User: The target is a PadR family transcriptional regulator from unclassified Candidatus Bathyarchaeota.

Target sequence: MLSDDCDIGDDLRRRLYRAFLDVFLLRLIDEEPRWGYRLMEILRDRYGLRVGPPVLYPLLSSLERRGMVEGFDVHVGGRRRKVYQLTSRGRAYMRRFREVVREALDL

Starting nanobody, numbered sequentially along the chain: DVQLVESGGGLVQPGGSLRLSCAASESNFRRYVMAWYRQGPGEQRELVAVILNKDEPDYADSVKGRFTISRDNAKNMVYLLMSNLRPEDTAVYYCNRFQKGPWGQGTQVTVSS

This is the structural model for those sequences.
Amino acid sequence: MLSDDCDIGDDLRRRLYRAFLDVFLLRLIDEEPRWGYRLMEILRDRYGLRVGPPVLYPLLSSLERRGMVEGFDVHVGGRRRKVYQLTSRGRAYMRRFREVVREALDL
Amino acid sequence: DVQLVESGGGLVQPGGSLRLSCAASESNFRRYVMAWYRQGPGEQRELVAVILNKDEPDYADSVKGRFTISRDNAKNMVYLLMSNLRPEDTAVYYCNRFQKGPWGQGTQVTVSS
């Protein structure tokens, strides 16, 4: 990022991602079901966000309680891993989020 | 409603191979975790393999290295390639969305001399 426009764009993206981290998690899970640890890797690689288990898993639990995702403990191969997939309610929430943003920005 | 149709089972000798297929009637197929389960005589249904999409699949220890789960999202298909089959792999095999009903009829795999 070597220009002022790039620097401004990165700042705005980072602020947006932090403000709506839960929504961006839903976007990743909407693409495909995900292992929990993969979400951390993707947040880092795609969004530059360093989000560890003590932040990520409570947030995913909140989304689960709200009915937006389903989280499952998978216990095979002597390992315990959580997998997440989006619910129909979570997909509807994502559609509504897009509408709200369009309305707020007069798009 | 989701319908799941398993096929490809049969009688094989120890060391043999089979490829199981599962056809799913689901419009959001790629967004679901899919799994193969099996149920031997007098046993409870057990998880054998799980497949997400691009993230790596996972397997029960008893089948690691011998079984390969895969999927074709364009055709709404899940597969289980079983190699080096053993008598203890004898079971009815079921495909399902992970931890969701309903169950199909399954497909019988019998490994016997």

Reply: All structures and outcomes here are computed predictions, untested by experiment.

User: The first step swaps the binder's asparagine 53 to aspartate and aspartate 58 to histidine, both in CDR2. Asn53 rests against target Glu32, while Asp58 contacts target Trp35 and Val76 and forms a salt bridge with Arg81. Does this retain, exceed or fall short of the starting binding?

Reply: It is predicted to fall far short, with no reliable binding pose. Placing an acid beside target Glu32 and losing the Arg81 salt bridge could both contribute.

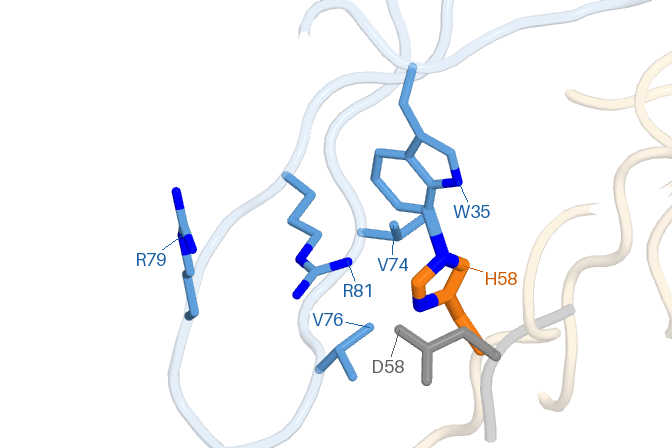
Binder aspartate 58 to histidine near target Trp35, Val76 and Arg81, with the old side chain gray, the new one orange and target residues blue. Throughout, dashed lines are the polar contacts of just the one model drawn; the text follows the consensus of the predictions, so the two can differ.

User: Binder Asp55 in CDR2 forms salt bridges with target Arg34 and Arg38 and hydrogen-bonds to the Trp35 backbone. Is the interaction likely to be reinforced by aspartate 55 to glutamate?

Reply: No, likely left as is. Glu55 makes no lasting contact, and binder Val50 leaves target Trp35. The salt bridges may matter less than they appear to.

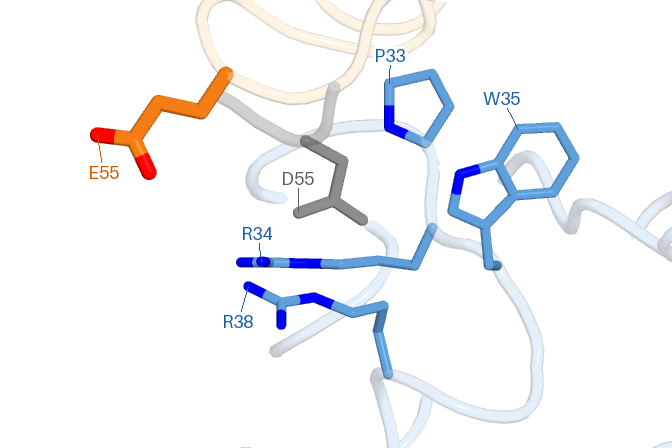
Binder aspartate 55 to glutamate near target Arg34, Trp35 and Arg38.

User: Take tyrosine 32 to methionine in CDR1, with asparagine 53 to aspartate. Tyr32 grazes target Pro33, Gln85 and Arg91; Asn53 lies against target Glu32. What happens to binding?

Reply: Decline, by prediction. No dependable pose emerges. Repulsion between Asp53 and target Glu32 is plausible, but neither swap is tested alone.

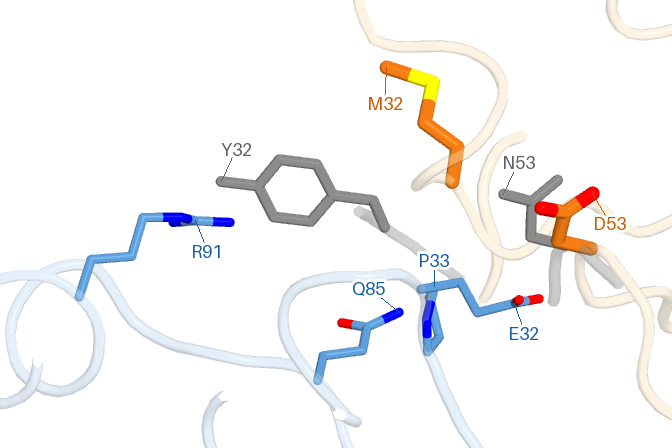
Binder tyrosine 32 to methionine and asparagine 53 to aspartate near target Glu32, Pro33, Gln85 and Arg91.

User: In CDR2, Val50 touches target Trp35, and Leu52 nestles among target Pro33, Arg34, Trp35 and Val83. Would dropping valine 50 to tryptophan plus leucine 52 to phenylalanine mean missing a better binder?

Reply: No, drop it; predicted binding declines sharply. The placement becomes uncertain, perhaps because the added rings overfill a snug patch.

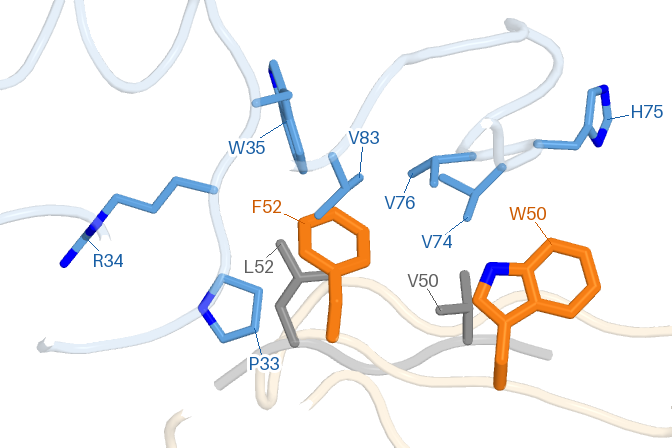
Binder valine 50 to tryptophan and leucine 52 to phenylalanine near target Pro33, Trp35 and Val83.

User: Now pair tyrosine 32 to methionine with valine 33 to histidine. Beside the lightly touching Tyr32, Val33 contacts target Pro33, Val83 and Gln85, with a backbone hydrogen bond to Gln85. Is this deleterious to binding?

Reply: Yes, strongly so in the prediction, which finds no trustworthy pose. Histidine may be too large here, though Met32 could share the blame.

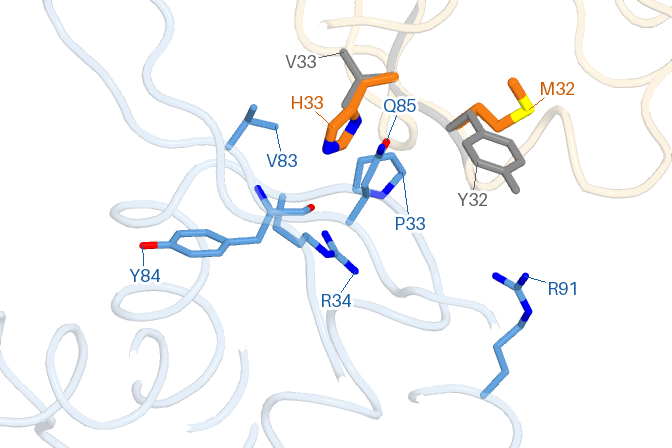
Binder valine 33 to histidine and tyrosine 32 to methionine, overlaid on the earlier pose near target Pro33, Val83 and Gln85.

User: Rate valine 33 to alanine plus phenylalanine 98 to leucine as positive, negative or null for affinity. Val33 sits against target Pro33, Val83 and Gln85, and Phe98 in CDR3 against target Phe72 and Val74.

Reply: Positive, most likely, making this the best design so far. Ala33 keeps the Pro33 contact and the backbone bond to Gln85, while Leu98 meets target Phe72 and Val83. The smaller side chains may seat better together.

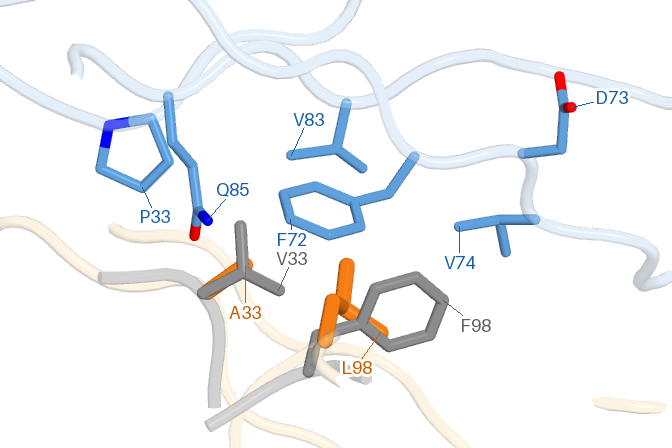
Binder valine 33 to alanine and phenylalanine 98 to leucine near target Pro33, Phe72, Val83 and Gln85.

User: On that design, consider arginine 30 to valine and aspartate 55 to tryptophan. Arg30 in CDR1 hydrogen-bonds to the target's Glu31 backbone, and Asp55 pairs with target Arg34 and Arg38. Is binding retained, exceeded or reduced?

Reply: Reduced, the prediction says. Val30 only brushes target Pro33, and Trp55 finds no stable partner. Binder Glu56 picks up target Arg38, but CDR2 loses backbone bonds to target Glu32 and Trp35, suggesting a displaced loop.

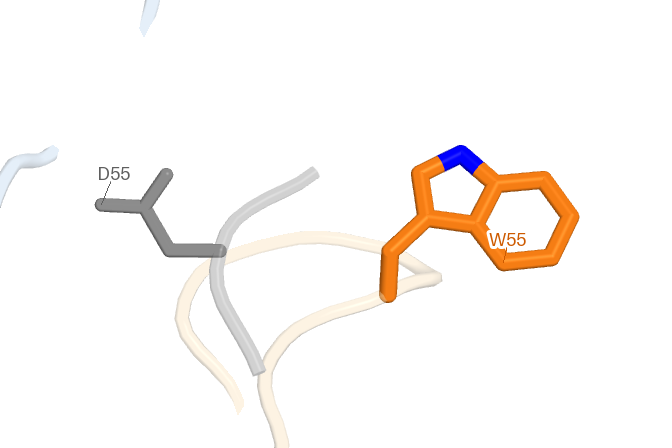
Binder aspartate 55 to tryptophan, with the old binder overlaid on the new pose.

User: Would leucine 52 to proline reinforce the interaction? Leu52 fits against target Pro33, Arg34, Trp35 and Val83.

Reply: No, likely badly undermined, with no convincing pose. Proline lacks leucine's reach and constrains the backbone, so it may spoil both the packing and the shape of CDR2.

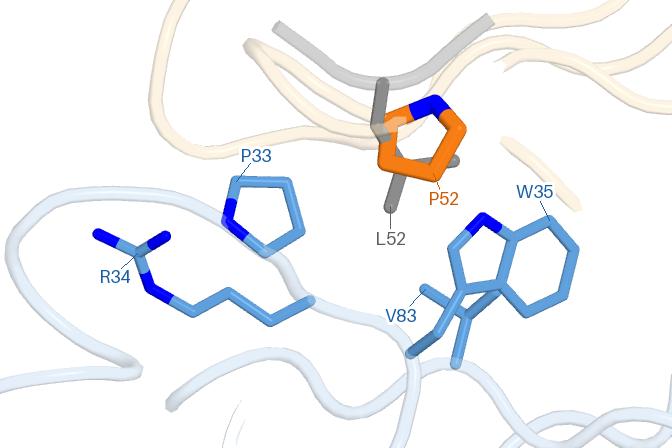
Binder leucine 52 to proline near target Pro33, Arg34, Trp35 and Val83.

User: Tyr32 now only skims target Pro33 and Gln85. Give a verdict on the effect of tyrosine 32 to lysine on binding.

Reply: Improvement, as modelled, and this becomes the best design so far. Lys32 skims the same residues, so the contacts don't explain the gain.

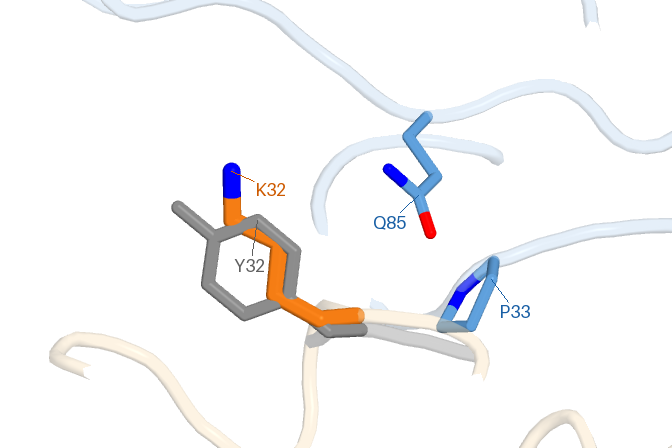
Binder tyrosine 32 to lysine near target Pro33 and Gln85.

User: Tyr59 in CDR2 grazes target Val76 and Gly77, and Lys100 in CDR3 has no consistent contact. If I drop tyrosine 59 to phenylalanine plus lysine 100 to glycine, do I miss a better binder?

Reply: Yes, keep it; it is predicted to bind better and becomes the best design so far. Neither position changes its contacts, but binder Gln99 gains a hydrogen bond to target Gln85. A flexible glycine next door might allow that, although the swaps aren't separated.

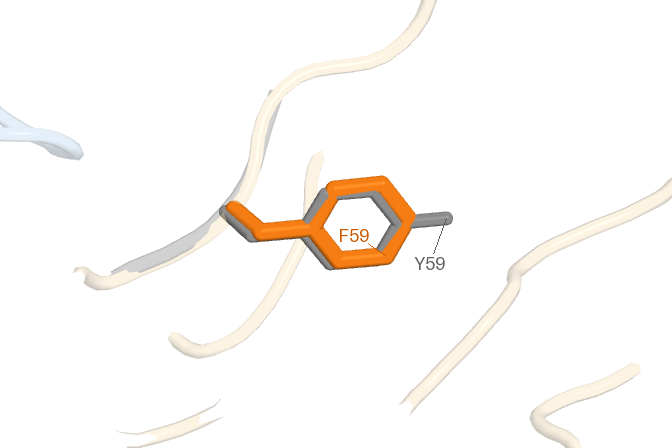
Binder tyrosine 59 to phenylalanine.

User: Is arginine 30 to histidine with glutamine 99 to tyrosine deleterious? Arg30 bonds to the target's Glu31 backbone; Gln99 touches target Phe72 and bonds to Gln85.

Reply: Yes, predicted to be deleterious. His30 merely brushes target Glu31, Glu32 and Pro33, and Tyr99 keeps only Phe72. Either lost hydrogen bond could be responsible.

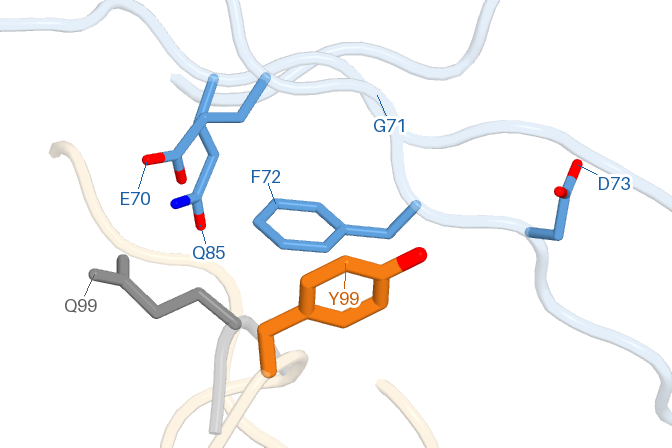
Binder glutamine 99 to tyrosine near target Phe72 and Gln85.

User: Rate leucine 52 to phenylalanine with aspartate 55 to proline for affinity. Both original residues contact target Arg34 and Trp35, with Leu52 also reaching Pro33 and Val83, and Asp55 reaching Arg38.

Reply: Strongly negative, most likely, with no credible pose. Every variant replacing Leu52 has fared this way, which points to that position, though Pro55 may also distort the loop.

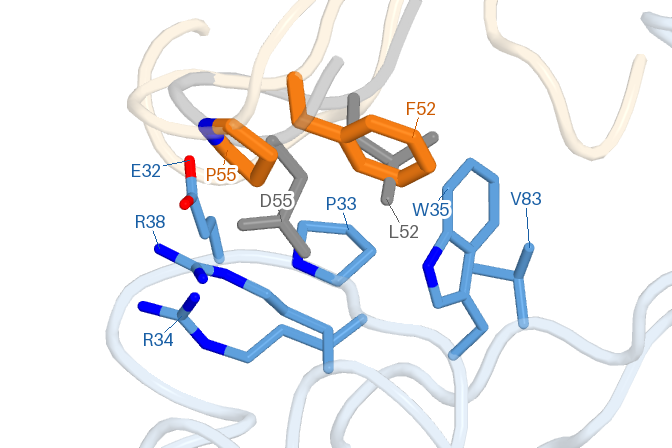
Binder leucine 52 to phenylalanine and aspartate 55 to proline near target Arg34, Trp35, Arg38 and Val83.

User: Phe59 lightly touches target Val76 and Gly77. Does phenylalanine 59 to tryptophan retain, exceed or fall short of the best design so far?

Reply: It is expected to retain about the same binding, so Phe59 stays. Trp59 makes a backbone hydrogen bond with target Gly77, but the larger ring apparently adds little.

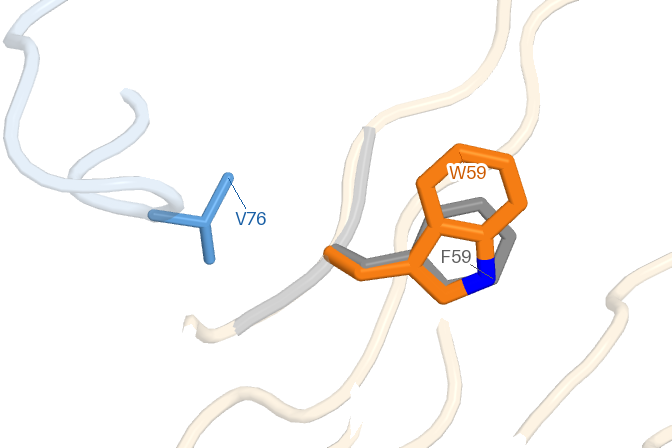
Binder phenylalanine 59 to tryptophan near target Val76.

User: Does aspartate 55 to valine with leucine 98 to valine reinforce the interaction? Asp55 pairs with target Arg34 and Arg38 but lies near the like-charged Glu32. Leu98 now contacts target Phe72, Val74 and Val83.

Reply: No, likely left as is, and neither swap is kept. Val55 just grazes target Glu32, Val98 loosens its contacts, and CDR2 loses some hold on Trp35. New binder contacts, from Arg30 to target Asp30 and Arg31 to target Arg91, may compensate.

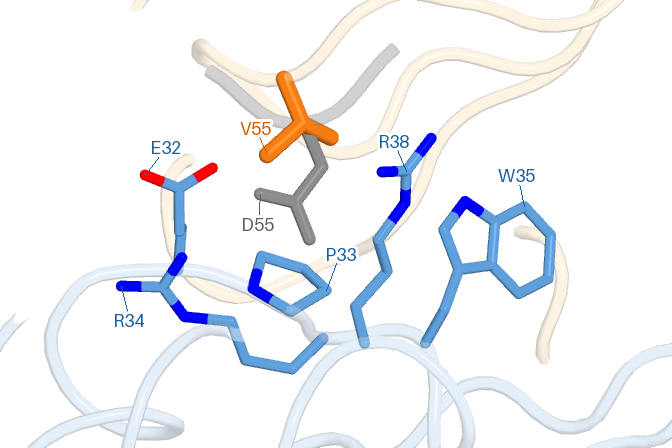
Binder aspartate 55 to valine near target Glu32, Arg34 and Arg38.

User: Ala33 touches target Pro33 and bonds through its backbone to Gln85. Asp58 contacts target Trp35, Val76 and Arg81. What does alanine 33 to proline plus aspartate 58 to isoleucine do to binding?

Reply: Decline, as computed. The new proline still touches target Pro33 and Gln85 but has no backbone NH to donate. Ile58 adds target Val74 but cannot form the salt bridge, and binder Leu98 leaves target Val83. Extra packing seems not to repay these losses.

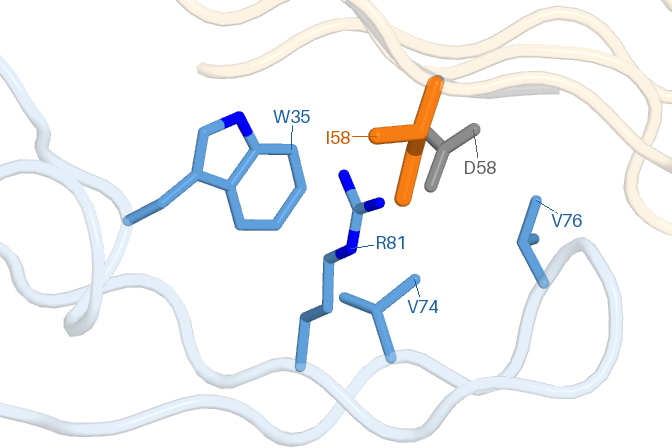
Binder aspartate 58 to isoleucine near target Trp35, Val74, Val76 and Arg81.

User: Asp55 sits among target Glu32, Arg34, Trp35 and Arg38. Would dropping aspartate 55 to arginine cost me a better binder?

Reply: No, drop it; predicted binding declines. Arg55 holds no lasting contact, and although binder Glu56 gains target Arg38, binder Lys54 leaves target Glu32. Since glutamate and valine were tolerated, bulk or repulsion from the target's arginines is a likelier cause than the lost salt bridges.

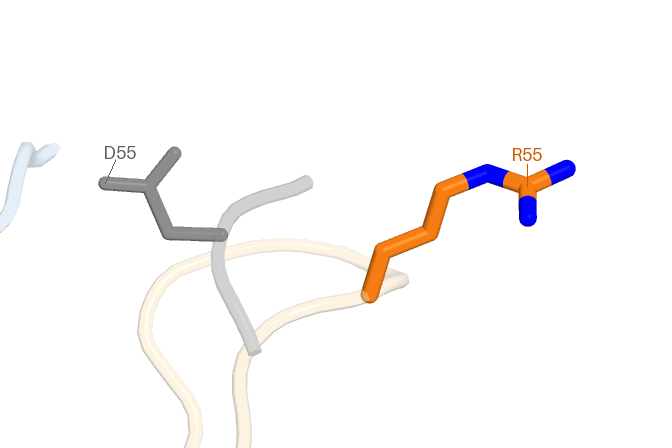
Binder aspartate 55 to arginine, with the old binder overlaid on the new pose.

User: Is aspartate 58 to tyrosine with leucine 98 to aspartate deleterious? Asp58 contacts target Trp35 and Val76 and pairs with Arg81; Leu98 lies on target Phe72, Val74 and Val83.

Reply: Yes, severely, by prediction. Tyr58 meets target Trp35, Val74 and Val76 but loses Arg81, and Asp98 scarcely reaches Phe72. The interface shifts, with binder Lys32 pairing with target Glu70 and binder Gln99 losing target Gln85. A charge probably suits the greasy patch poorly, though either swap may contribute.

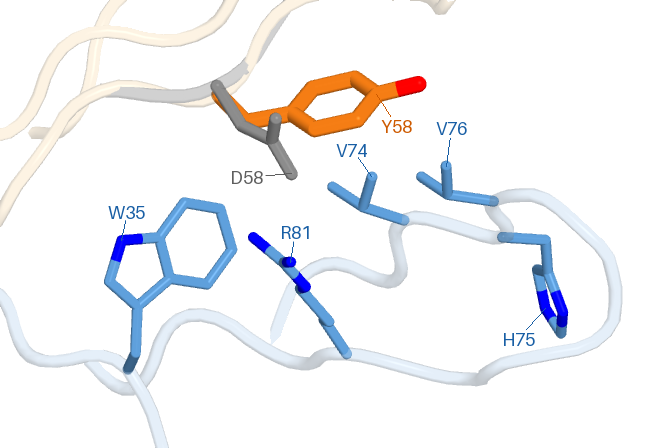
Binder aspartate 58 to tyrosine near target Trp35, Val74, Val76 and Arg81.

User: Which design is best overall?

Reply: The one carrying Lys32, Ala33, Phe59, Leu98 and Gly100. It has a confidently modelled interface and is predicted to bind far better than the start.

Its sequence: DVQLVESGGGLVQPGGSLRLSCAASESNFRRKAMAWYRQGPGEQRELVAVILNKDEPDFADSVKGRFTISRDNAKNMVYLLMSNLRPEDTAVYYCNRLQGGPWGQGTQVTVSS

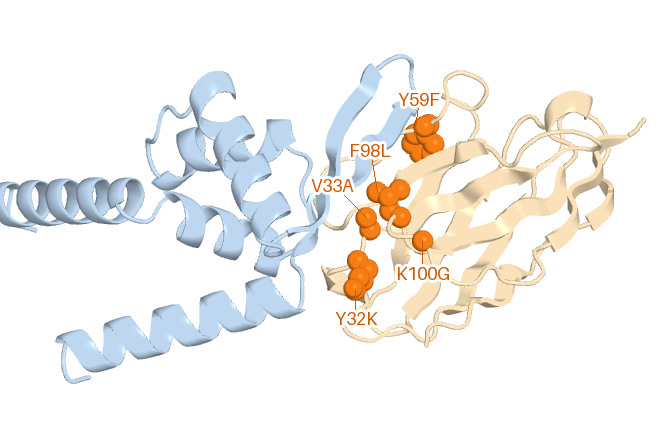
The final complex, with the target pale blue, the binder pale orange and side chains that differ from the start as orange spheres.

User: What does this target want from a binder?

Reply: The predictions favor modest hydrophobic side chains at the centre: binder Leu52 against target Pro33, Trp35 and Val83, and Leu98 against target Phe72, Val74 and Val83. They also favor a small residue at binder position 33 that keeps its backbone bond to target Gln85.

Around these, the favored design pairs binder Asp58 with target Arg81, Gln99 with target Gln85, Arg30 with the target's Glu31 backbone and Arg31 with target Asp30, though none of these is tested alone. Lysine is preferred to tyrosine at binder position 32, while positions 55 and 59 allow some variation.

The clearest swaps to avoid are proline at binder position 52 and arginine at 55. On the weaker evidence of paired swaps, the predictions also disfavor bulky rings at 33, 50, 52 and 55, proline at 33, acids at 53 or 98, and replacing Asp58.